User: The target is a bacterial ParE-like toxin domain-containing protein.

Target sequence: MKHLTLPRFWQCYHQLPKEIQALADKNYELLKVDPYHPSLHFKKVGRRKQLQSVRVGDSYRALGVEKSEGIVWFWIGTHGDYDAILAQK

Starting nanobody, numbered sequentially rather than by an antibody scheme: EVQLVESGGGLVKPGGSLRLSCAASGFTFEYFFMAWFRQAPGKEREFVSKIRSEGYAKYADSVKGRFTISRDNAKNSLYLQMNSLRAEDTAVYYCARLKEFFNDDPDIWGQGTLVTVSS

Predicted structure:
């Protein structure tokens, strides 16, 4: 499974605290080698689109969508904003 | 068909400039990180520069400050502006698509374009 990004993902990423940016980098490296690692909580979410989710520490989450090319990560942000995005679906 | 096609190589004197282009087709260009590599005669292919989908760039130390990578997602195009060229920059330059955003391993290569820097 390839992991790809939209430009908007990086716009969100650069608004994160520096320590969360570093933790996101670490978690995506871990996702590459051990996608079932318990700390990632890598899972399918949402009902209508094949959204994928990864945990970034206790308070942050990332979202991606499954496409033919792979998972395209489009957003990263706080757990509260993540809940709001998922509630809209 | 996934393809990368480079252009813009040629013969240039030391201190000169060239601009390389790479046209991409057959895939969703904005999803992928892209890169330039080069291979000098008798040497292994080496990393030159990479660029994320939004445009953030990284460079090999040997080209930092002289080369600028850029992309135009609307035109499915990757570029390399090469300034202050030196004889050591002589190589075949390759456009590459990177496999995934935490993995610098290319999965698609262009055919290459020759850059010769000579007096």
């Amino acid at each position: 499974m390839k992991h790809l990004t939209l430009p908007r993902f990086w716009q969100c990423y650069h608004q994160l605290p520096k320590e969360i940016q570093a933790l996101a980098d670490k978690n995506y490296e871990l996702l590459k080698v051990d996608p079932y690692h318990p700390s990632l909580h890598f899972k399918k979410v949402g009902r209508r689109k094949q959204l994928q989710s990864v945990r970034v520490g206790d308070s942050y989450r990332a979202l991606g969508v499954e496409k033919s090319e792979g998972i395209v990560w489009f957003w990263i942000g706080t757990h509260g904003d993540y809940d709001a995005i998922l509630a809209q679906k | 068909e996934v393809q990368l096609v480079e252009s813009g190589g040629g013969l240039v004197k030391p201190g000169g400039s060239l601009r390389l282009s790479c046209a991409a087709s057959g895939f969703t260009f904005e999803y992928f990180f892209m890169a330039w590599f080069r291979q000098a005669p008798g040497k292994e292919r080496e990393f030159v520069s990479k660029i994320r989908s939004e445009g953030y760039a990284k460079y090999a130390d040997s080209v930092k400050g002289r080369f600028t990578i850029s992309r135009d997602n609307a035109k499915n195009s990757l570029y390399l502006q090469m300034n202050s060229l030196r004889a050591e920059d002589t190589a075949v330059y390759y456009c590459a698509r990177l496999k995934e955003f935490f993995n610098d391993d290319p999965d698609i290569w262009g055919q290459g374009t020759l850059v010769t820097v000579s007096s």

Reply: All structures and binding effects here are predictions, as none of these binders has been made or measured.

User: The first trial changes binder glutamate 54, which rests against target Pro7 and Trp10, to aspartate. Does this reduce the binder's hold?

Reply: No, the predicted hold becomes far firmer, making this the incumbent, the best design so far and the base for further edits. Asp54 touches the same two residues, while binder Ser53 trades its contact with target Pro7 for a hydrogen bond to Trp10. With the charge unchanged, the shorter side chain may simply fit better.

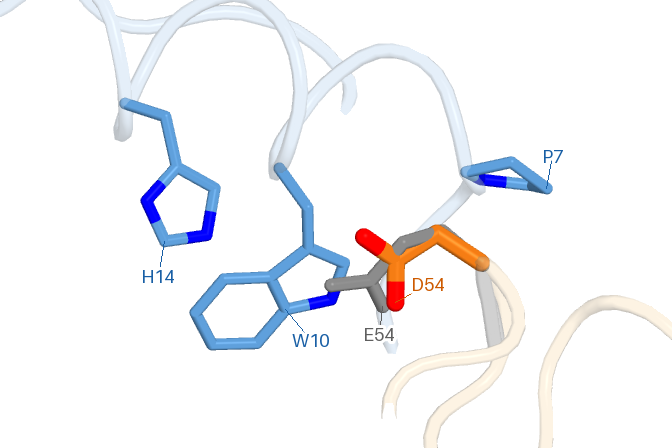
Glutamate 54 to aspartate, with the old side chain gray, the new one orange, and target Pro7, Trp10 and His14 blue. Each close-up shows one of several predicted models, with close polar atoms joined by dashes; the discussion ignores those that don't recur across predictions.

User: Next are binder phenylalanine 32 to tyrosine and phenylalanine 101 to valine. Phe32 touches target Leu4 and Glu69. Phe101 shares a backbone hydrogen bond with target His3 and contacts His3, Leu4, Thr5, Trp10, Tyr28 and Trp73. Is the pair likely to strengthen binding?

Reply: Yes, predicted binding improves, and both edits enter the incumbent. Tyr32 keeps target Leu4 and hydrogen-bonds to Glu69. Val101 retains the backbone bond but touches only target His3, Thr5 and Trp10. The added hydroxyl or valine's preference for extended backbones could help, but neither edit can be credited alone.

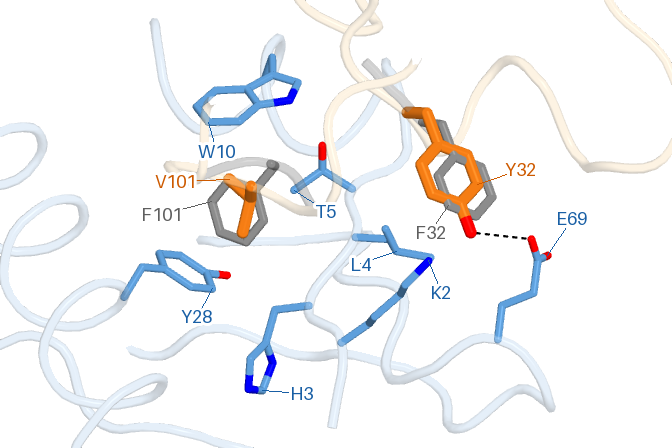
Phenylalanine 32 to tyrosine and phenylalanine 101 to valine, with target His3, Leu4, Trp10 and Glu69.

User: Binder Tyr32 meets target Leu4 and Glu69, and binder Glu100 hydrogen-bonds to the target's His3 backbone. What do tyrosine 32 to glutamate and glutamate 100 to glutamine do to the strength of the complex?

Reply: They are predicted to weaken it greatly. No reliable bound arrangement emerges, so the new contacts are unknown. Repulsion between Glu32 and target Glu69 is plausible, though either edit could be responsible.

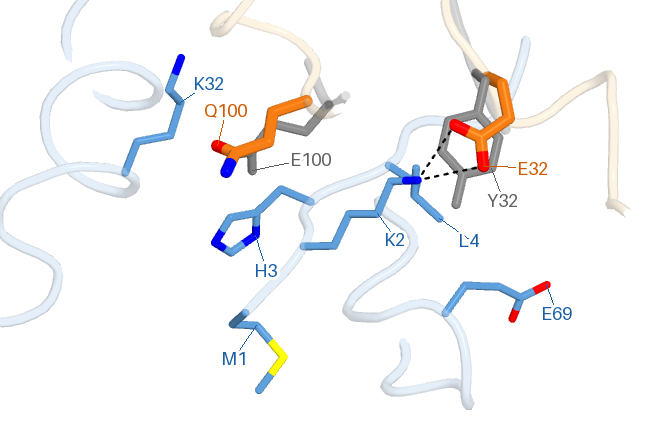
Tyrosine 32 to glutamate and glutamate 100 to glutamine, with target Lys2, His3, Leu4 and Glu69.

User: Binder Tyr31 lies against target Leu4, Leu6, Glu69 and Val72, and binder Asp54 against target Pro7 and Trp10. Say whether tyrosine 31 to proline with aspartate 54 to asparagine hurts or helps.

Reply: The pair hurts predicted binding badly, and the binder cannot be placed with confidence. Proline may strip a largely hydrophobic patch of its aromatic cover, but that cannot be separated from the loss of charge at 54.

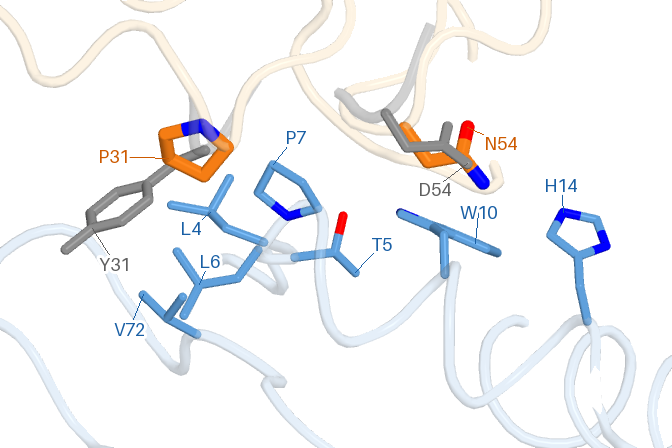
Tyrosine 31 to proline and aspartate 54 to asparagine, overlaid on the earlier design's pose, with target Leu4, Leu6, Pro7 and Trp10.

User: Binder Phe102 touches target Trp10, Asp25 and Tyr28, and its backbone hydrogen-bonds to target Lys32. State whether phenylalanine 102 to tyrosine is favourable or unfavourable.

Reply: Neither; it looks neutral in the prediction, so the incumbent stays. Tyr102 keeps those contacts and adds a hydrogen bond to target Asp25, which may only repay the cost of displacing water.

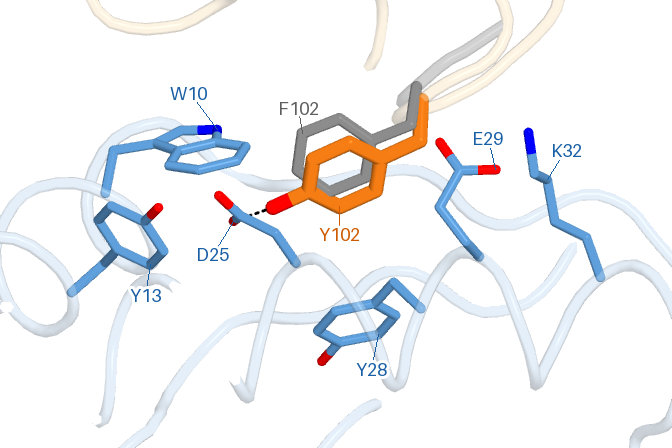
Phenylalanine 102 to tyrosine, with target Trp10, Asp25, Tyr28 and Lys32.

User: Starting from those same contacts, predict the effect of binder phenylalanine 102 to glycine on complex formation.

Reply: Complex formation is predicted to be favoured, and Gly102 joins the incumbent. It only grazes target Lys32, but its neighbours in the CDR3 loop gain contacts. Glu100 now touches target Lys2, while Val101 reaches target Leu4 and hydrogen-bonds through its backbone to target Tyr28. Removing the ring probably lets the loop settle more snugly.

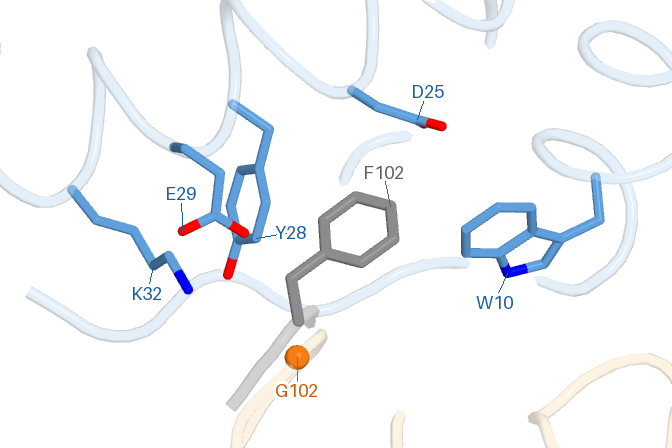
Phenylalanine 102 to glycine, with target Trp10, Asp25, Tyr28 and Lys32.

User: Binder Tyr32 leans on target Leu4 and hydrogen-bonds to Glu69. Does tyrosine 32 to alanine loosen the hold?

Reply: Yes, the predicted hold is sharply reduced. Ala32 makes no lasting contact with the target, presumably because a methyl group is too short to replace the ring and offers no hydrogen bond.

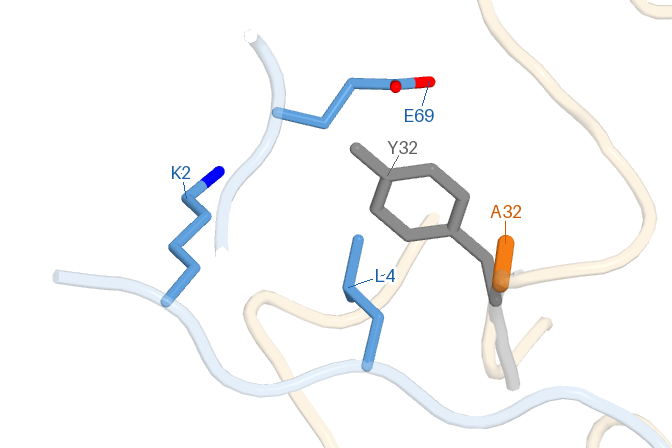
Tyrosine 32 to alanine, with target Lys2, Leu4 and Glu69.

User: Binder Thr28 hydrogen-bonds to target Glu69. Binder Val101 touches target Leu4, Thr5 and Tyr28, with its backbone bonded to His3 and Tyr28. Is threonine 28 to tyrosine with valine 101 to leucine likely to strengthen binding?

Reply: No, it is expected to weaken it. The new tyrosine touches target Glu69 without the hydrogen bond, and binder Tyr31 loses its contact with that glutamate. Leu101 keeps both backbone bonds but exchanges packing against target Leu4 for His3 and Trp10. Extra bulk at either site may disturb the fit.

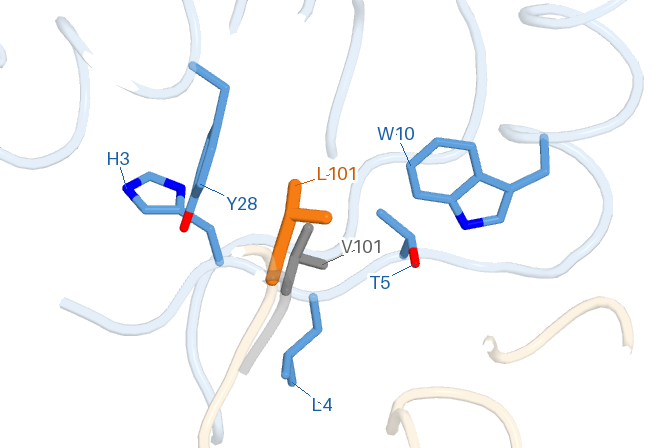
Valine 101 to leucine, with target His3, Leu4, Thr5, Trp10 and Tyr28.

User: Binder Glu100 touches target Lys2 and, like Val101 beside it, bonds to the target's His3 backbone. What do glutamate 100 to aspartate and valine 101 to proline do to the complex?

Reply: They weaken the modelled complex severely. Asp100 forms a salt bridge with target Lys32, and Pro101 touches target Trp10 and Tyr28, but both His3 bonds vanish. So do binder Ser53's bond to target Thr5 and binder Asp107's salt bridge to target Lys2. Proline lacks an amide hydrogen and may break the backbone pairing, though the shorter acid could contribute.

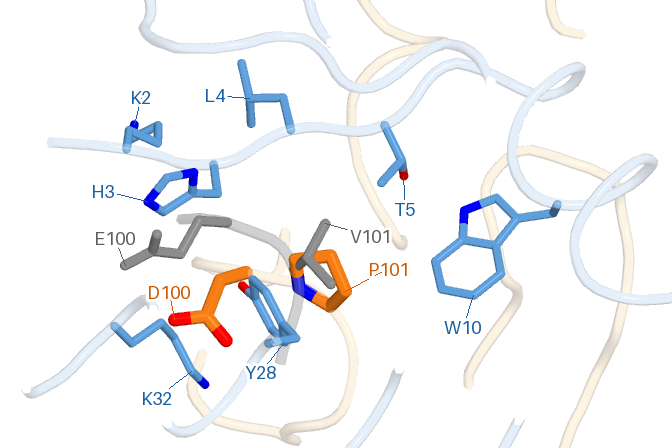
Glutamate 100 to aspartate and valine 101 to proline, with target His3, Trp10, Tyr28 and Lys32.

User: Binder Arg52 lies against target Trp10 and hydrogen-bonds to His14. Does arginine 52 to phenylalanine hurt or help?

Reply: It hurts predicted binding greatly, leaving no dependable pose to inspect. A rigid, nonpolar ring probably cannot replace arginine's combination of a long stem for packing and a tip for hydrogen bonding.

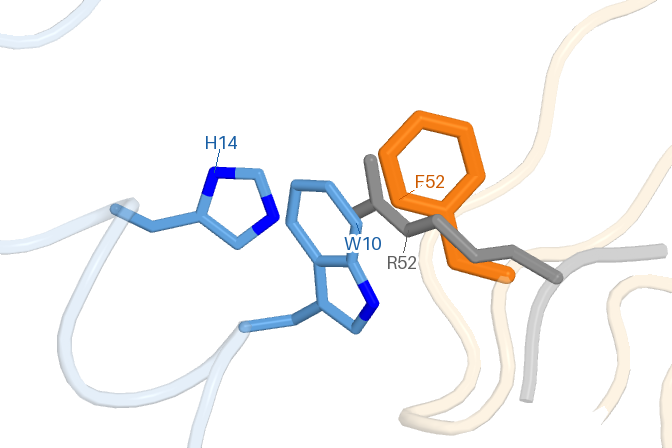
Arginine 52 to phenylalanine, with target Trp10 and His14.

User: Binder Tyr31 covers target Leu4, Leu6, Glu69 and Val72, while binder Glu100 meets target Lys2 and His3. Is tyrosine 31 to phenylalanine with glutamate 100 to isoleucine favourable or unfavourable?

Reply: Strongly unfavourable, by prediction, and the binder's placement becomes uncertain. Isoleucine's side chain cannot hydrogen-bond to the target backbone, which may matter, but so may the missing hydroxyl at 31.

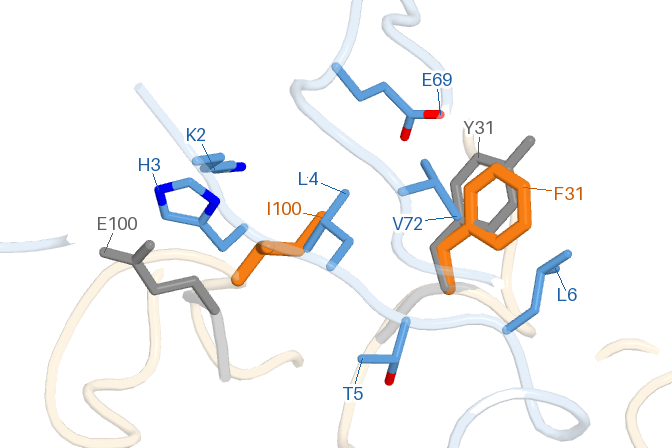
Tyrosine 31 to phenylalanine and glutamate 100 to isoleucine, overlaid on the earlier design's pose, with target Lys2, His3, Leu6 and Glu69.

User: Binder Arg97 sits near target Lys2, another positive charge. Predict how arginine 97 to asparagine affects complex formation.

Reply: It is predicted to leave it about the same, so Arg97 stays. Asn97 has no persistent target contact, and binder Glu100 stops touching target Lys2. Any relief from repulsion may be small, or offset by that loss.

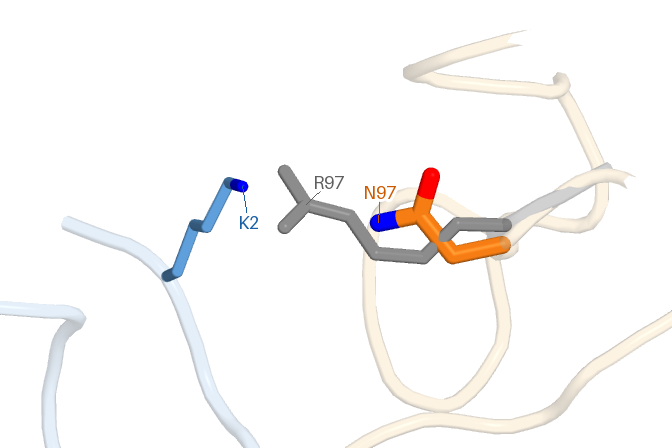
Arginine 97 to asparagine, with target Lys2.

User: Does binder tyrosine 32 to lysine, replacing the side chain that meets target Leu4 and Glu69, reduce the hold?

Reply: Yes, the computed hold is far weaker. The new lysine still touches target Leu4, but makes no bond to Glu69 and lies near the like-charged Lys2. Binder Val101 also loses target Thr5. Repulsion probably compounds the loss of tyrosine's ring and hydroxyl.

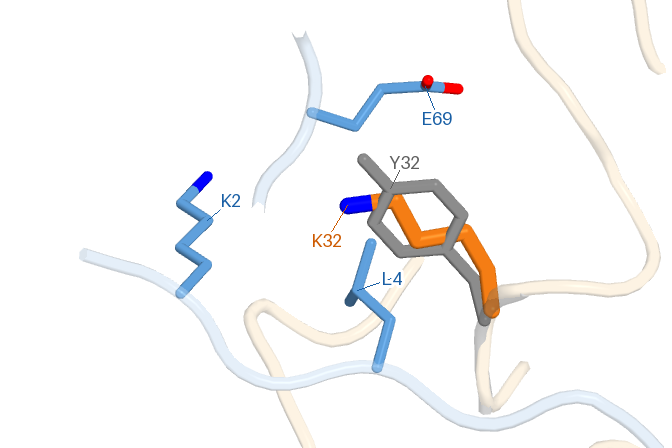
Tyrosine 32 to lysine, with target Lys2, Leu4 and Glu69.

User: Binder Glu30 rests on target Leu6 and Pro7. Is glutamate 30 to phenylalanine likely to strengthen binding?

Reply: No, predicted binding weakens. Phe30 touches the same two residues, so the contacts do not explain the result.

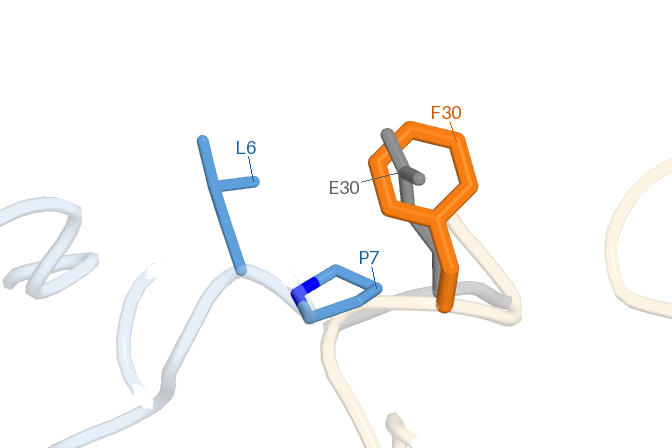
Glutamate 30 to phenylalanine, with target Leu6 and Pro7.

User: Binder Thr28 bonds to target Glu69, and binder Glu100 engages target Lys2 and His3. What do threonine 28 to arginine and glutamate 100 to isoleucine do to the complex?

Reply: They are expected to weaken it greatly, and no trustworthy pose remains. Every pair that replaces Glu100 has fared much worse, suggesting that its reach and charge matter, although none isolates it.

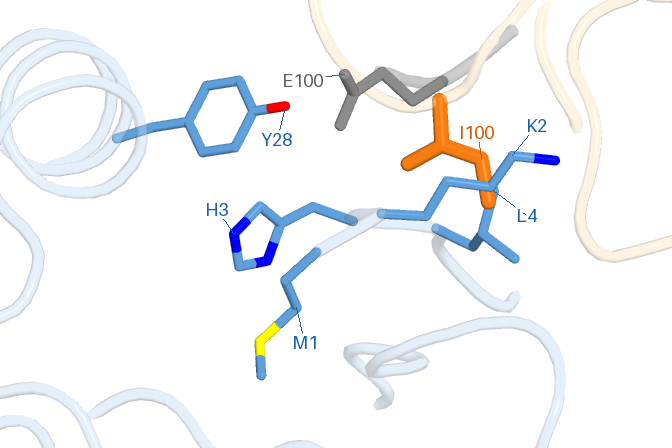
Glutamate 100 to isoleucine, overlaid on the earlier design's pose, with target Lys2, His3 and Leu4.

User: Say whether binder arginine 52 to tyrosine, at the contact with target Trp10 and His14, hurts or helps.

Reply: It hurts modelled binding badly. Tyr52 keeps target Trp10 but loses the His14 bond. Binder Ser53 swaps its bond to target Trp10 for contact with Pro7, and binder Thr28 loses its bond to target Glu69. As with phenylalanine, a ring seems a poor substitute for arginine's flexible, charged side chain.

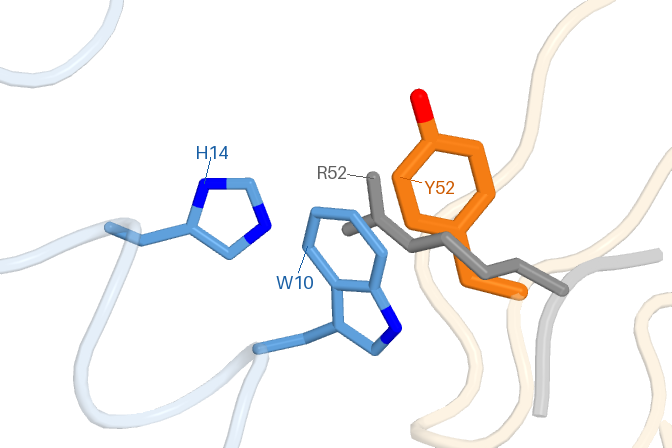
Arginine 52 to tyrosine, with target Trp10 and His14.

User: Binder Ser53 hydrogen-bonds to target Thr5 and Trp10. State whether serine 53 to alanine is favourable or unfavourable.

Reply: Neither; the prediction is about level, and the incumbent stands. Ala53 only brushes target Thr5, Pro7 and Trp10, which suggests that serine's hydrogen bonds bring little net benefit.

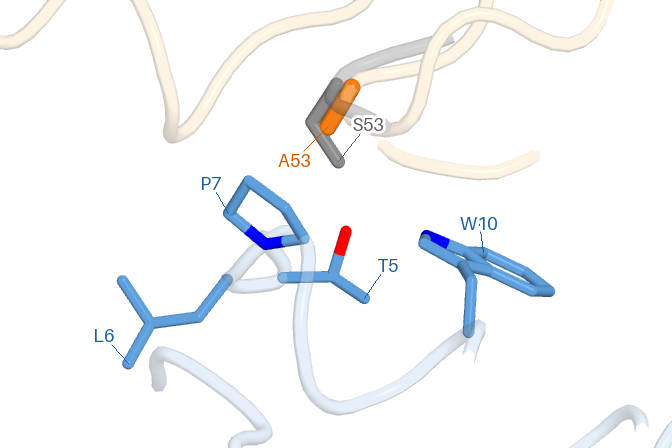
Serine 53 to alanine, with target Thr5, Pro7 and Trp10.

User: Predict what binder serine 53 to proline, which removes the same hydroxyl beside target Thr5 and Trp10, does to complex formation.

Reply: Complex formation is predicted to be favoured, and Pro53 enters the incumbent. It gives up both hydrogen bonds and sits against target Pro7. Since alanine brings no gain, proline's ring probably adds useful nonpolar contact or steadies the CDR2 loop.

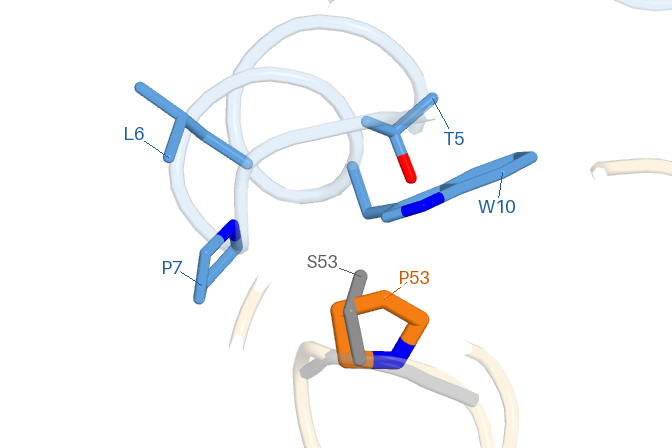
Serine 53 to proline, with target Thr5, Pro7 and Trp10.

User: Binder Tyr31 spans target Leu4, Leu6, Glu69 and Val72. Does tyrosine 31 to leucine reduce the hold?

Reply: Yes, the predicted hold is reduced. Leu31 keeps the three hydrophobic partners but not target Glu69, which also loses its bond to binder Thr28. Tyrosine seems better able to span both the nonpolar patch and its polar edge.

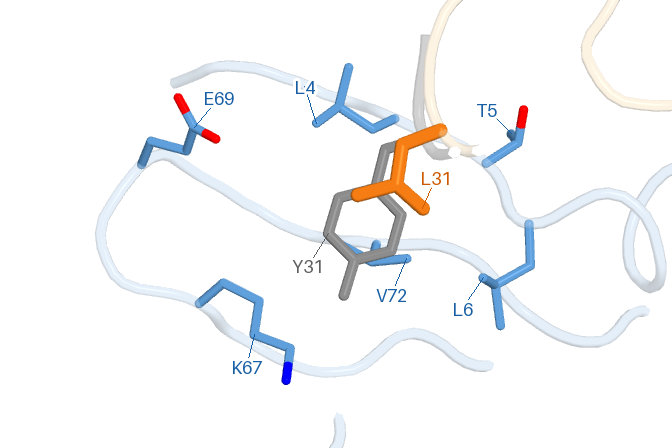
Tyrosine 31 to leucine, with target Leu4, Leu6, Glu69 and Val72.

User: Which design is best overall, and what does this target want from a binder?

Reply: The incumbent, predicted to bind far better than the start, carries phenylalanine 32 to tyrosine, serine 53 to proline, glutamate 54 to aspartate, phenylalanine 101 to valine and phenylalanine 102 to glycine. Its interface is modelled with confidence.

Final sequence: EVQLVESGGGLVKPGGSLRLSCAASGFTFEYYFMAWFRQAPGKEREFVSKIRPDGYAKYADSVKGRFTISRDNAKNSLYLQMNSLRAEDTAVYYCARLKEVGNDDPDIWGQGTLVTVSS

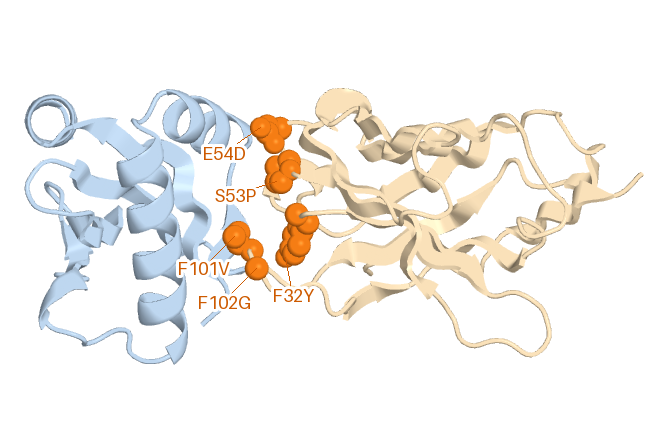
The final complex, with the target pale blue, the binder pale orange and the side chains that differ from the start as orange spheres.

In CDR1, the predictions favour tyrosines at 31 and 32, which together cover target Leu4, Leu6 and Val72 and reach Glu69, alongside a hydrogen bond from binder Thr28. In CDR2, they favour Arg52 against target Trp10 and His14, with compact Pro53 and Asp54 at target Pro7. In CDR3, they favour glycine at 102 and, on the evidence of paired edits only, Glu100 and Val101 bonded to the target's His3 backbone.

They argue against aromatic rings at binder position 52, phenylalanine at 30, leucine at 31, tiny or charged side chains at 32, and edits that break the pairing with target His3. Extra bulk or another hydrogen bond is not enough in itself: the predictions favour keeping the anchoring tyrosines and arginine, with compact residues nearby that appear to let the loops fit closely.